The target is the archaeal large ribosomal subunit protein uL29.

Target sequence: MKKIELKQMSKDQLMEKLVDLRKDLMRLNTQRATKTVPENPANIKNLRRNVARVLTFMKQKNSMEVKTEKK

Starting nanobody (VHH), numbered sequentially along the chain: QVQLVESGGGLVQAGGSLRLSCTASGRTSDVAIYAWFRQAPGKERDRVSAILAFYGAGWYHDSVKGRFTISRDNAKNTVYLQMNSLKPEDTAVYYCAARGFSGPSGPDYYDYWGQGTQVTVSS

Here is the predicted structure of the unmutated complex.
């Protein structure tokens, strides 16, 4: 997921993205547990990285928004 | 199925504080987002704040930013709304709501609702 796309998203959009990413992680974990056609292990790793990135941007927007309002 | 019970409402003077609690029971692992809504008489129900169940990140309506804080205690399955610097305009019935991963997306689609708790802010 590109850094530029995340910077342009609102906090509400980032929240919805995190719900979608969690949903994808749950789906892939279920596929591994049931021995369904194995997904590429990098897909799970990439999804976890994307979750961490989106969380960071959401926290940054909260911090930047507060500082901007005070300036 | 998820059950939500609110508490902590009441009467408070302008400038005062209240903390609302929402305790969840049932299939709480199915919840993606907890939120607080409020509805004043004659007005539409508005989302005040929301928190991600898995990640703890919060969202706030512009009218409450800097005054309200949403938090969650995972061990108690309880969501809190700390309301500071209350104004008469904050007077409403406050509802706890929860949304799962299935069904329509969007800020207005919540599957589970509590019965509400009254918050009244007097001048």

All structures and binding changes below come from a computational model that assesses predicted interfaces, and none is measured.

## Variant 1: A50N and G106S

Following A50N in CDR2 and G106S in CDR3, the complex is predicted to be far less stable. In the parent, here the starting design, A50 packs against target M15 and G106 grazes target E16. The variant has no reliable pose. A polar amide may suit the methionine poorly, but the two effects cannot be separated.

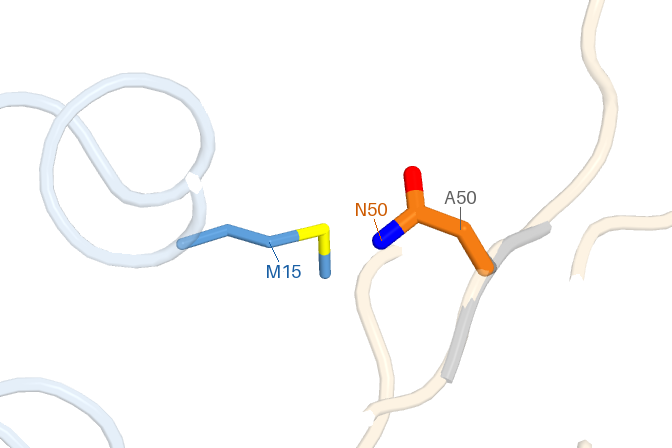
A50N is overlaid on the parent pose near target M15, with the old side chain gray, the new one orange and target residues blue. The close-ups each come from a single predicted structure, whose polar contacts are dashed; a bond that most other predictions lack is treated as absent in the text.

## Variant 2: A50M and W59I

Consider A50M and W59I, both in CDR2, which together tend to leave predicted binding alone. Binder M50 still meets target M15, and I59 keeps the tryptophan's contacts with target K11, D12 and M15, although binder I33 loses M15. This patch appears to accept other nonpolar shapes. The parent is retained.

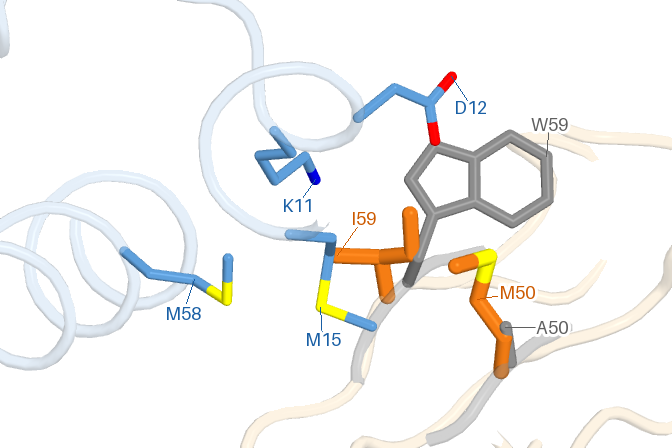
W59I and A50M are shown with target K11, D12, M15 and M58.

## Variant 3: W59R and R99L

Predicted binding strength for the W59R and R99L variant is far lower than for the parent. No dependable pose emerges. Leucine cannot reproduce the salt bridge from R99 in CDR3 to target E16, and arginine at 59 brings positive charge to a site beside target K11 and M15. Either could be responsible.

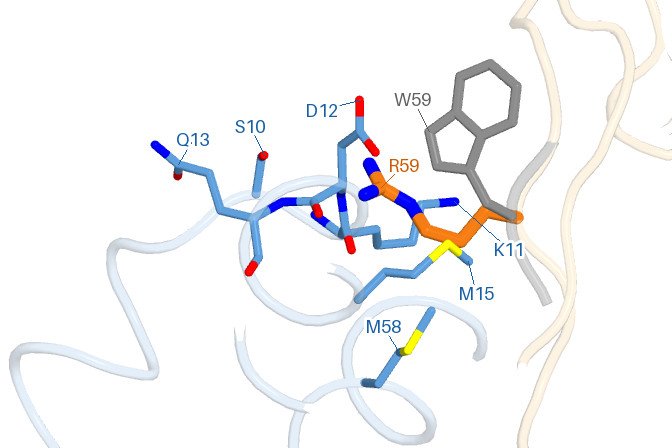
W59R is overlaid on the parent pose near target K11, D12 and M15.

## Variant 4: F54N and F101V

With F54N in CDR2 and F101V in CDR3, the modelled complex is less stable. In the parent, F54 rests on target R22, while F101 covers target V19, R22, K23 and M26. The variant's placement is uncertain, plausibly because two broad rings give way to side chains with much less packing surface.

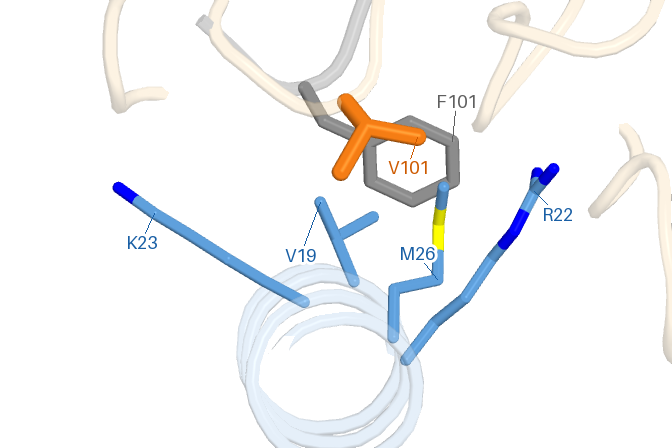
F101V is shown with target V19, R22, K23 and M26.

## Variant 5: G58D and R99I

The pair G58D in CDR2 and R99I tends to worsen predicted binding greatly. The parent's G58 only brushes target M58 and N62, whereas R99 pairs with target E16. The model cannot place the variant with confidence. This second failure without R99 points to the lost salt bridge, leaving the effect of the aspartate open.

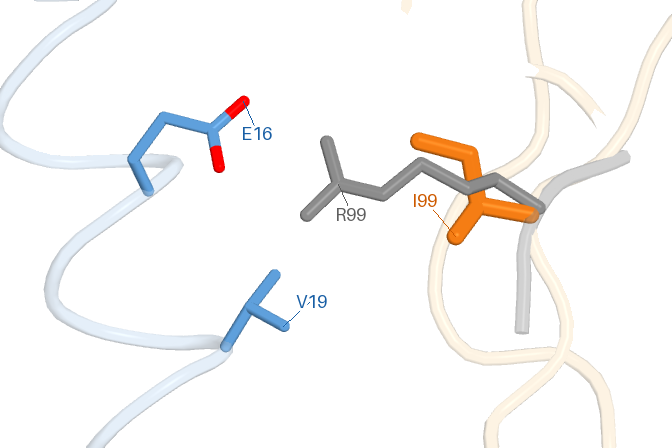
R99I is overlaid on the parent pose near target E16 and V19.

## Variant 6: L52K and G106I

Binding for the L52K and G106I variant is computed to be far weaker than for the parent, and its pose is unresolved. L52 in CDR2 packs against target M15 and L18, a nonpolar site where burying a lysine charge is probably costly. Isoleucine at 106 may also restrict CDR3 near target E16.

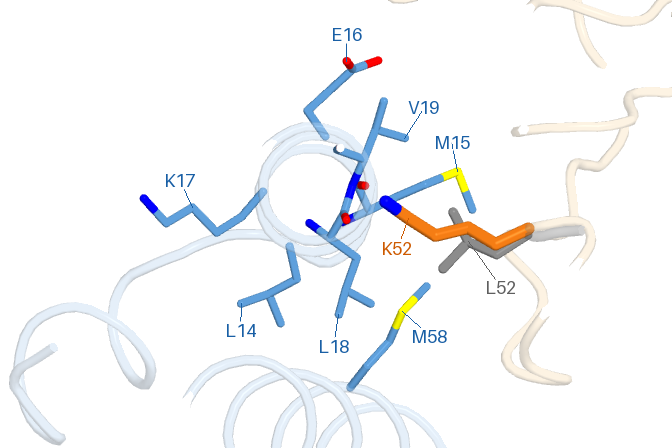
L52K is overlaid on the parent pose near target M15, L18 and V19.

## Variant 7: F54I and F101Y

After F54I and F101Y, the predicted stability of the complex is about the same. Binder Y101 keeps the phenylalanine's contacts with target V19, R22, K23 and M26, while I54 only skims R22. The comparison with variant 4 suggests that a ring matters more at 101 than at 54. Neither edit is kept.

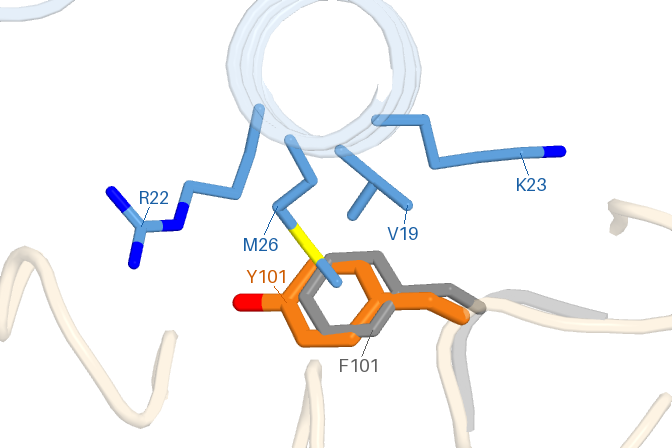
F101Y is shown with target V19, R22, K23 and M26.

## Variant 8: A50L and F101G

Consider A50L with F101G, a combination that sharply worsens predicted binding. No credible pose remains. Glycine removes the entire side chain that spans target V19 to M26, which is the likelier cause, although leucine at 50 also adds bulk against target M15.

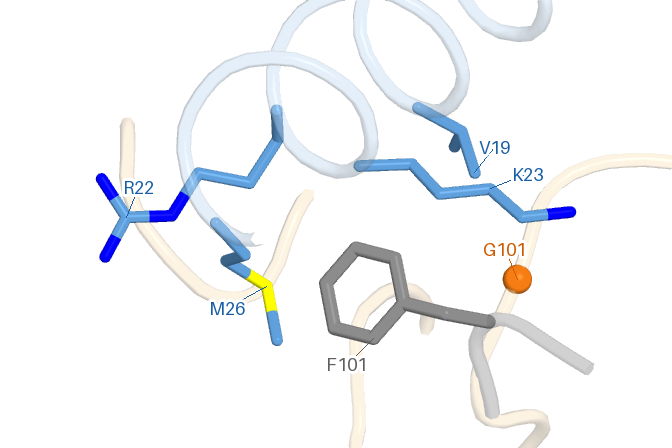
F101G is overlaid on the parent pose near target V19, R22, K23 and M26.

## Variant 9: F54Y and G56D

Predicted binding strength for the F54Y and G56D variant is higher than for the parent. Both edits lie in CDR2. Y54 rests on target R22 as phenylalanine did, and position 56 has no persistent target contact before or after, so the contacts do not explain the gain. This variant becomes the parent.

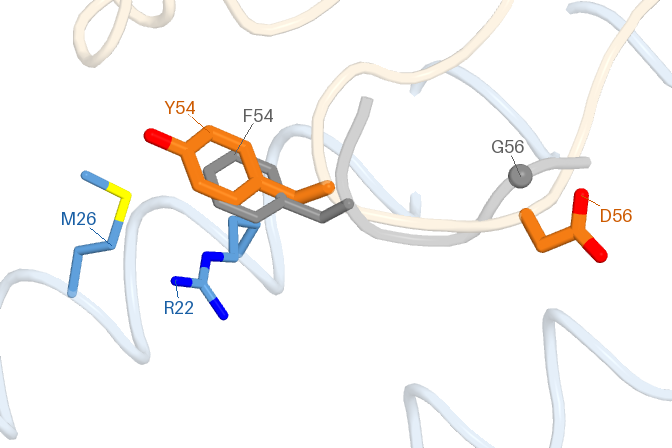
F54Y and G56D are shown with target R22 and M26.

## Variant 10: A32V and Y54T

Following A32V in CDR1 and Y54T, the complex is predicted to be less stable. V32 adds target R22 to its contact with target V19, T54 trades packing on R22 for a hydrogen bond, and binder P107 reaches target E16. However, binder Y55 loses target L18 and binder F101 loses V19. The lost nonpolar packing may outweigh the additions.

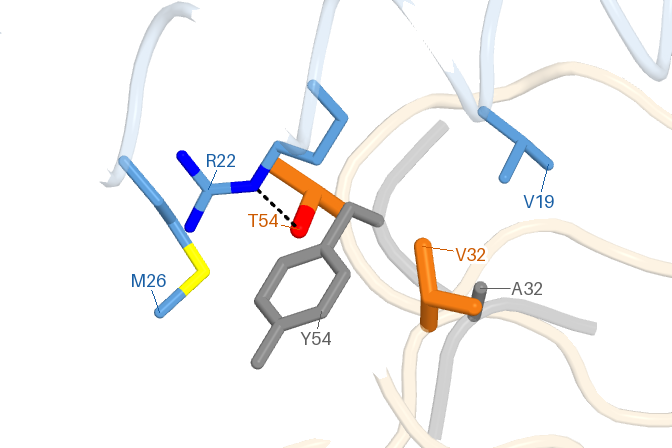
A32V and Y54T are shown with target V19, R22 and M26.

## Variant 11: L52T and W59H

Together, L52T and W59H tend to worsen modelled binding. The shorter, more polar T52 retains only glancing contact with target M15 and L18. H59 still packs against target K11 and M15 but loses D12. Both edits reduce nonpolar cover around M15, a plausible source of the decline.

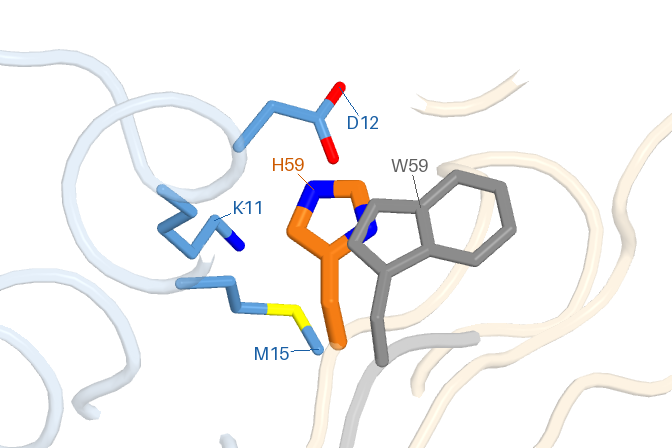
W59H is shown with target K11, D12 and M15.

## Variant 12: S29E and W59A

Expected binding strength for the S29E and W59A variant is roughly level with the parent. Position 29 in CDR1 makes no lasting contact with either side chain. A59 keeps target K11 but gives up D12 and M15. The tryptophan therefore seems dispensable, unless E29 compensates indirectly. The parent is unchanged.

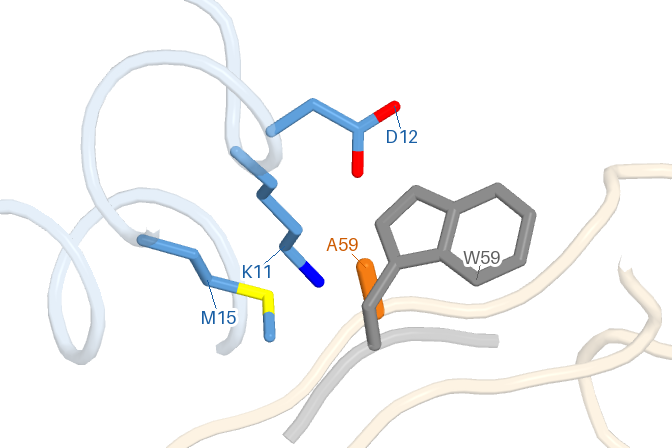
W59A is shown with target K11, D12 and M15.

## Variant 13: Y54F and G106S

With Y54F and G106S, the modelled complex is about equally stable. F54 keeps the packing on target R22 and S106 grazes target E16 as glycine did, while binder I33 loses target M15. The result suggests that the hydroxyl at 54 contributes little, and that A50N is the likelier problem in variant 1. Neither edit is adopted here.

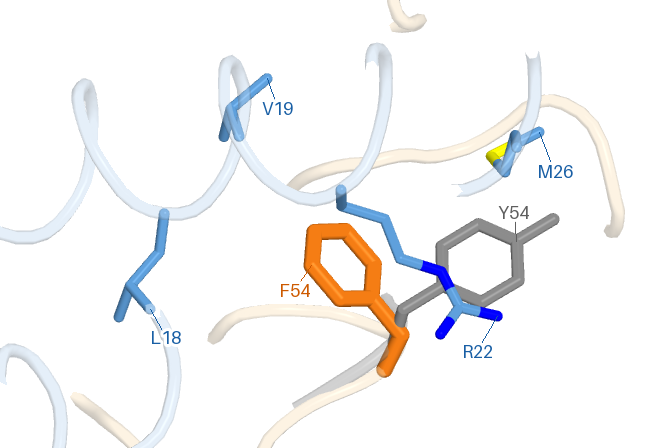
Y54F is shown with target L18, V19, R22 and M26.

## Variant 14: S105R and G106S

Consider S105R and G106S in CDR3, which tend to improve predicted binding. The parent's S105 hardly reaches target E16, but R105 packs against it and forms salt bridges with both E16 and target D20, despite the like charge of target K23 nearby. S106 remains marginal, so the arginine is the probable source of the gain. Both edits are carried forward.

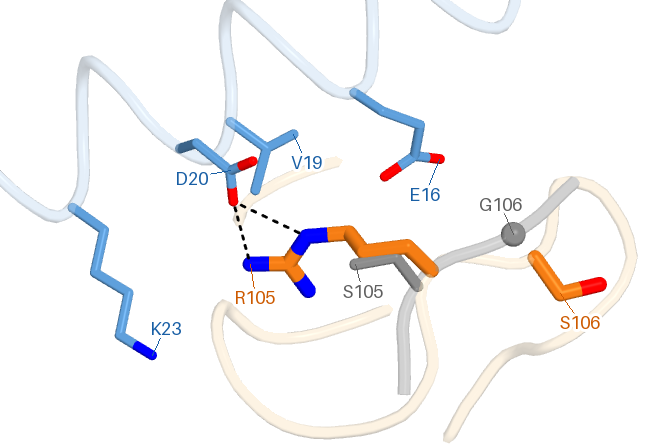
S105R and G106S are shown with target E16, V19, D20 and K23.

## Variant 15: I51L and L52F

Computed binding strength for the I51L and L52F variant is far below that of the parent. Position 51 in CDR2 only brushes target M15 in either form. F52 leaves M15 and lies against target L18, V19 and R22, while binder Y55 loses L18 and R22. The larger ring appears to displace its neighbour from this part of the target.

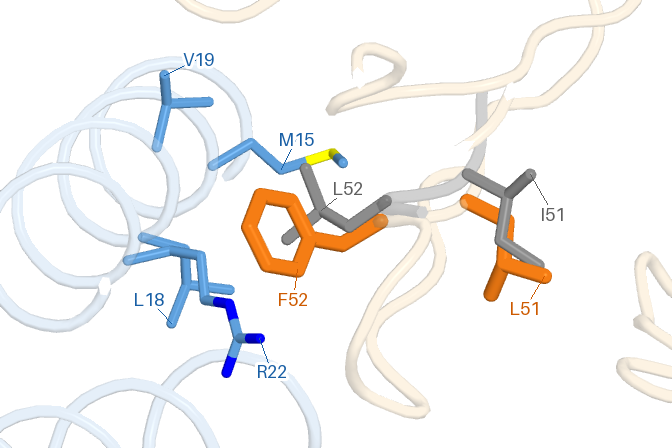
L52F and I51L are shown with target M15, L18, V19 and R22.

## Variant 16: A50L and R99K

After A50L and R99K, the complex is predicted to be less stable. K99 preserves the salt bridge to target E16. L50 packs against target M15, which A50 only grazes in this parent, but binder L52 loses that methionine. Leucine at 50 may compete with L52, or lysine may be an imperfect substitute for arginine's broader charged group.

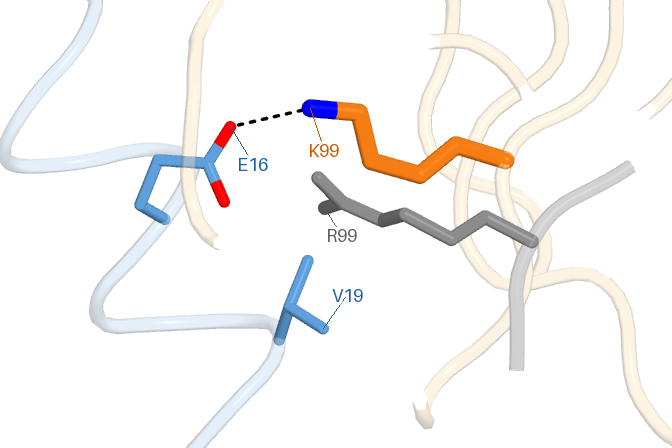
R99K is shown with target E16 and V19.

## Variant 17: I33V and G58D

The combination of I33V in CDR1 and G58D tends to improve predicted binding. V33 gives up target M15 and only skims target V19. Where glycine brushed target M15 and M58, D58 forms a salt bridge and a backbone hydrogen bond with target K11. Binder K65 no longer sits near that like charge, although binder W59 loses its packing on K11 and binder R105 its packing on target E16.

The new charge pair probably drives the gain, which also suggests that R99I causes the failure of variant 5. Both edits enter the parent.

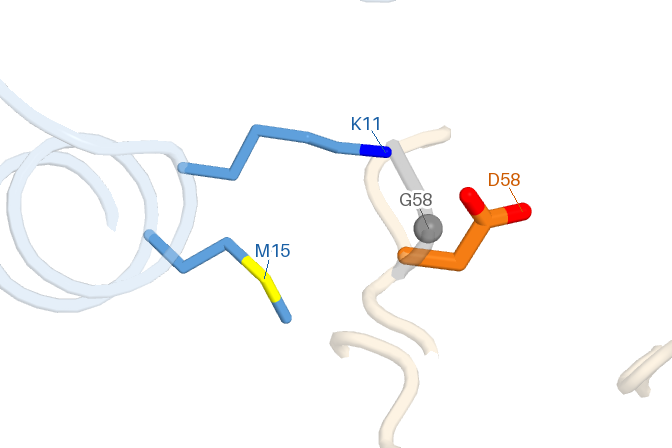
G58D is shown with target K11 and M15.

## Variant 18: Y55F and R99N

Binding for the Y55F and R99N variant is predicted to be far weaker than for the parent. F55 in CDR2 keeps the tyrosine's contacts with target L18, R22, V51 and L55, but N99 loses target E16 and the pose shifts. Binder F101 leaves target V19, R22 and M26. New packing by binder S102 on E16 and V19, and by binder W59 on target K11, does not appear to compensate. R99 may help hold CDR3 in position.

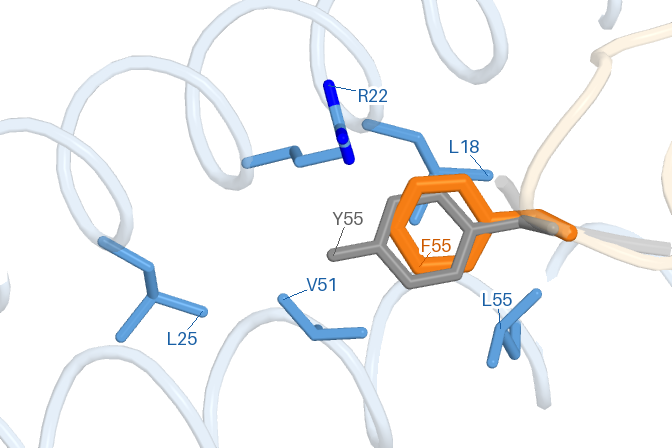
Y55F is shown with target L18, R22, L25, V51 and L55.

## Variant 19: W59H and R99H

Following W59H and R99H, the modelled complex is less stable. H59 keeps the contacts with target D12 and M15, but the shorter, largely neutral H99 makes no steady contact with the target. The lost bridge to target E16 is the likelier cause, even though binder R105 is no longer close to target K23. The parent is retained.

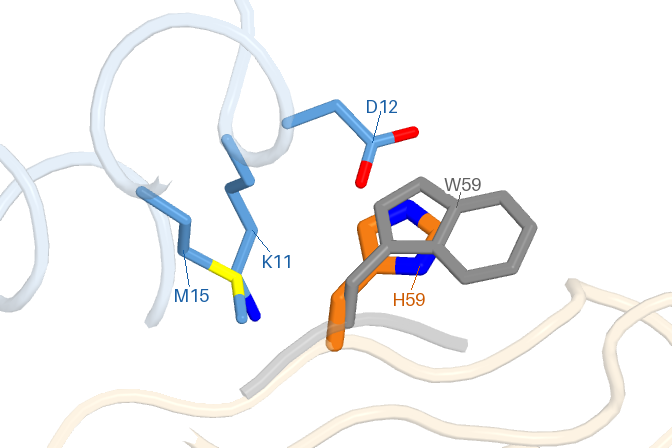
W59H is shown with target K11, D12 and M15.

## Final design

The best design is variant 17, which carries I33V, F54Y, G56D, G58D, S105R and G106S. It is predicted to bind far better than the starting design, and its interface is modelled with moderate confidence.

Final sequence: QVQLVESGGGLVQAGGSLRLSCTASGRTSDVAVYAWFRQAPGKERDRVSAILAYYDADWYHDSVKGRFTISRDNAKNTVYLQMNSLKPEDTAVYYCAARGFSGPRSPDYYDYWGQGTQVTVSS

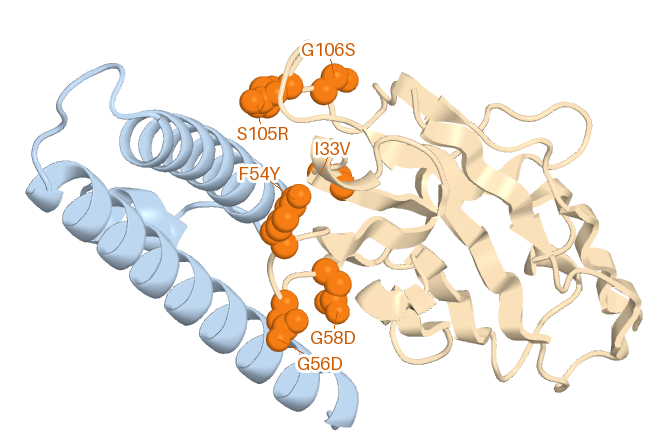
The final complex is shown with the target pale blue, the binder pale orange and side chains that differ from the start as orange spheres.

## What the target favors

The predictions favor nonpolar packing along the target's helices, flanked by complementary charges. Because all edits come in pairs, preferences at single positions are inferences.

On the binder, leucine suits position 52, against target M15 and L18, and an aromatic ring suits 101, across target V19, R22, K23 and M26. Y55 covers target L18, R22, V51 and L55, with small A32 and A57 on target V19 and M58. Position 54 accepts tyrosine, phenylalanine or isoleucine beside target R22, and 59 tolerates nonpolar side chains of very different sizes.

The favored charges are arginine at binder 99 for target E16, arginine at 105 for target E16 and D20, and aspartate at 58 for target K11. Framework R47 and K65, never edited, pair with target D12 and E65.

The predictions argue against replacing binder R99, even with lysine, and against shrinking F101. They also disfavor charged, polar or bulkier residues at 52, asparagine or leucine at 50, small polar residues at 54, and histidine or arginine at 59. Added contacts appear to help little when they displace the packing of binder L52, Y55 or F101.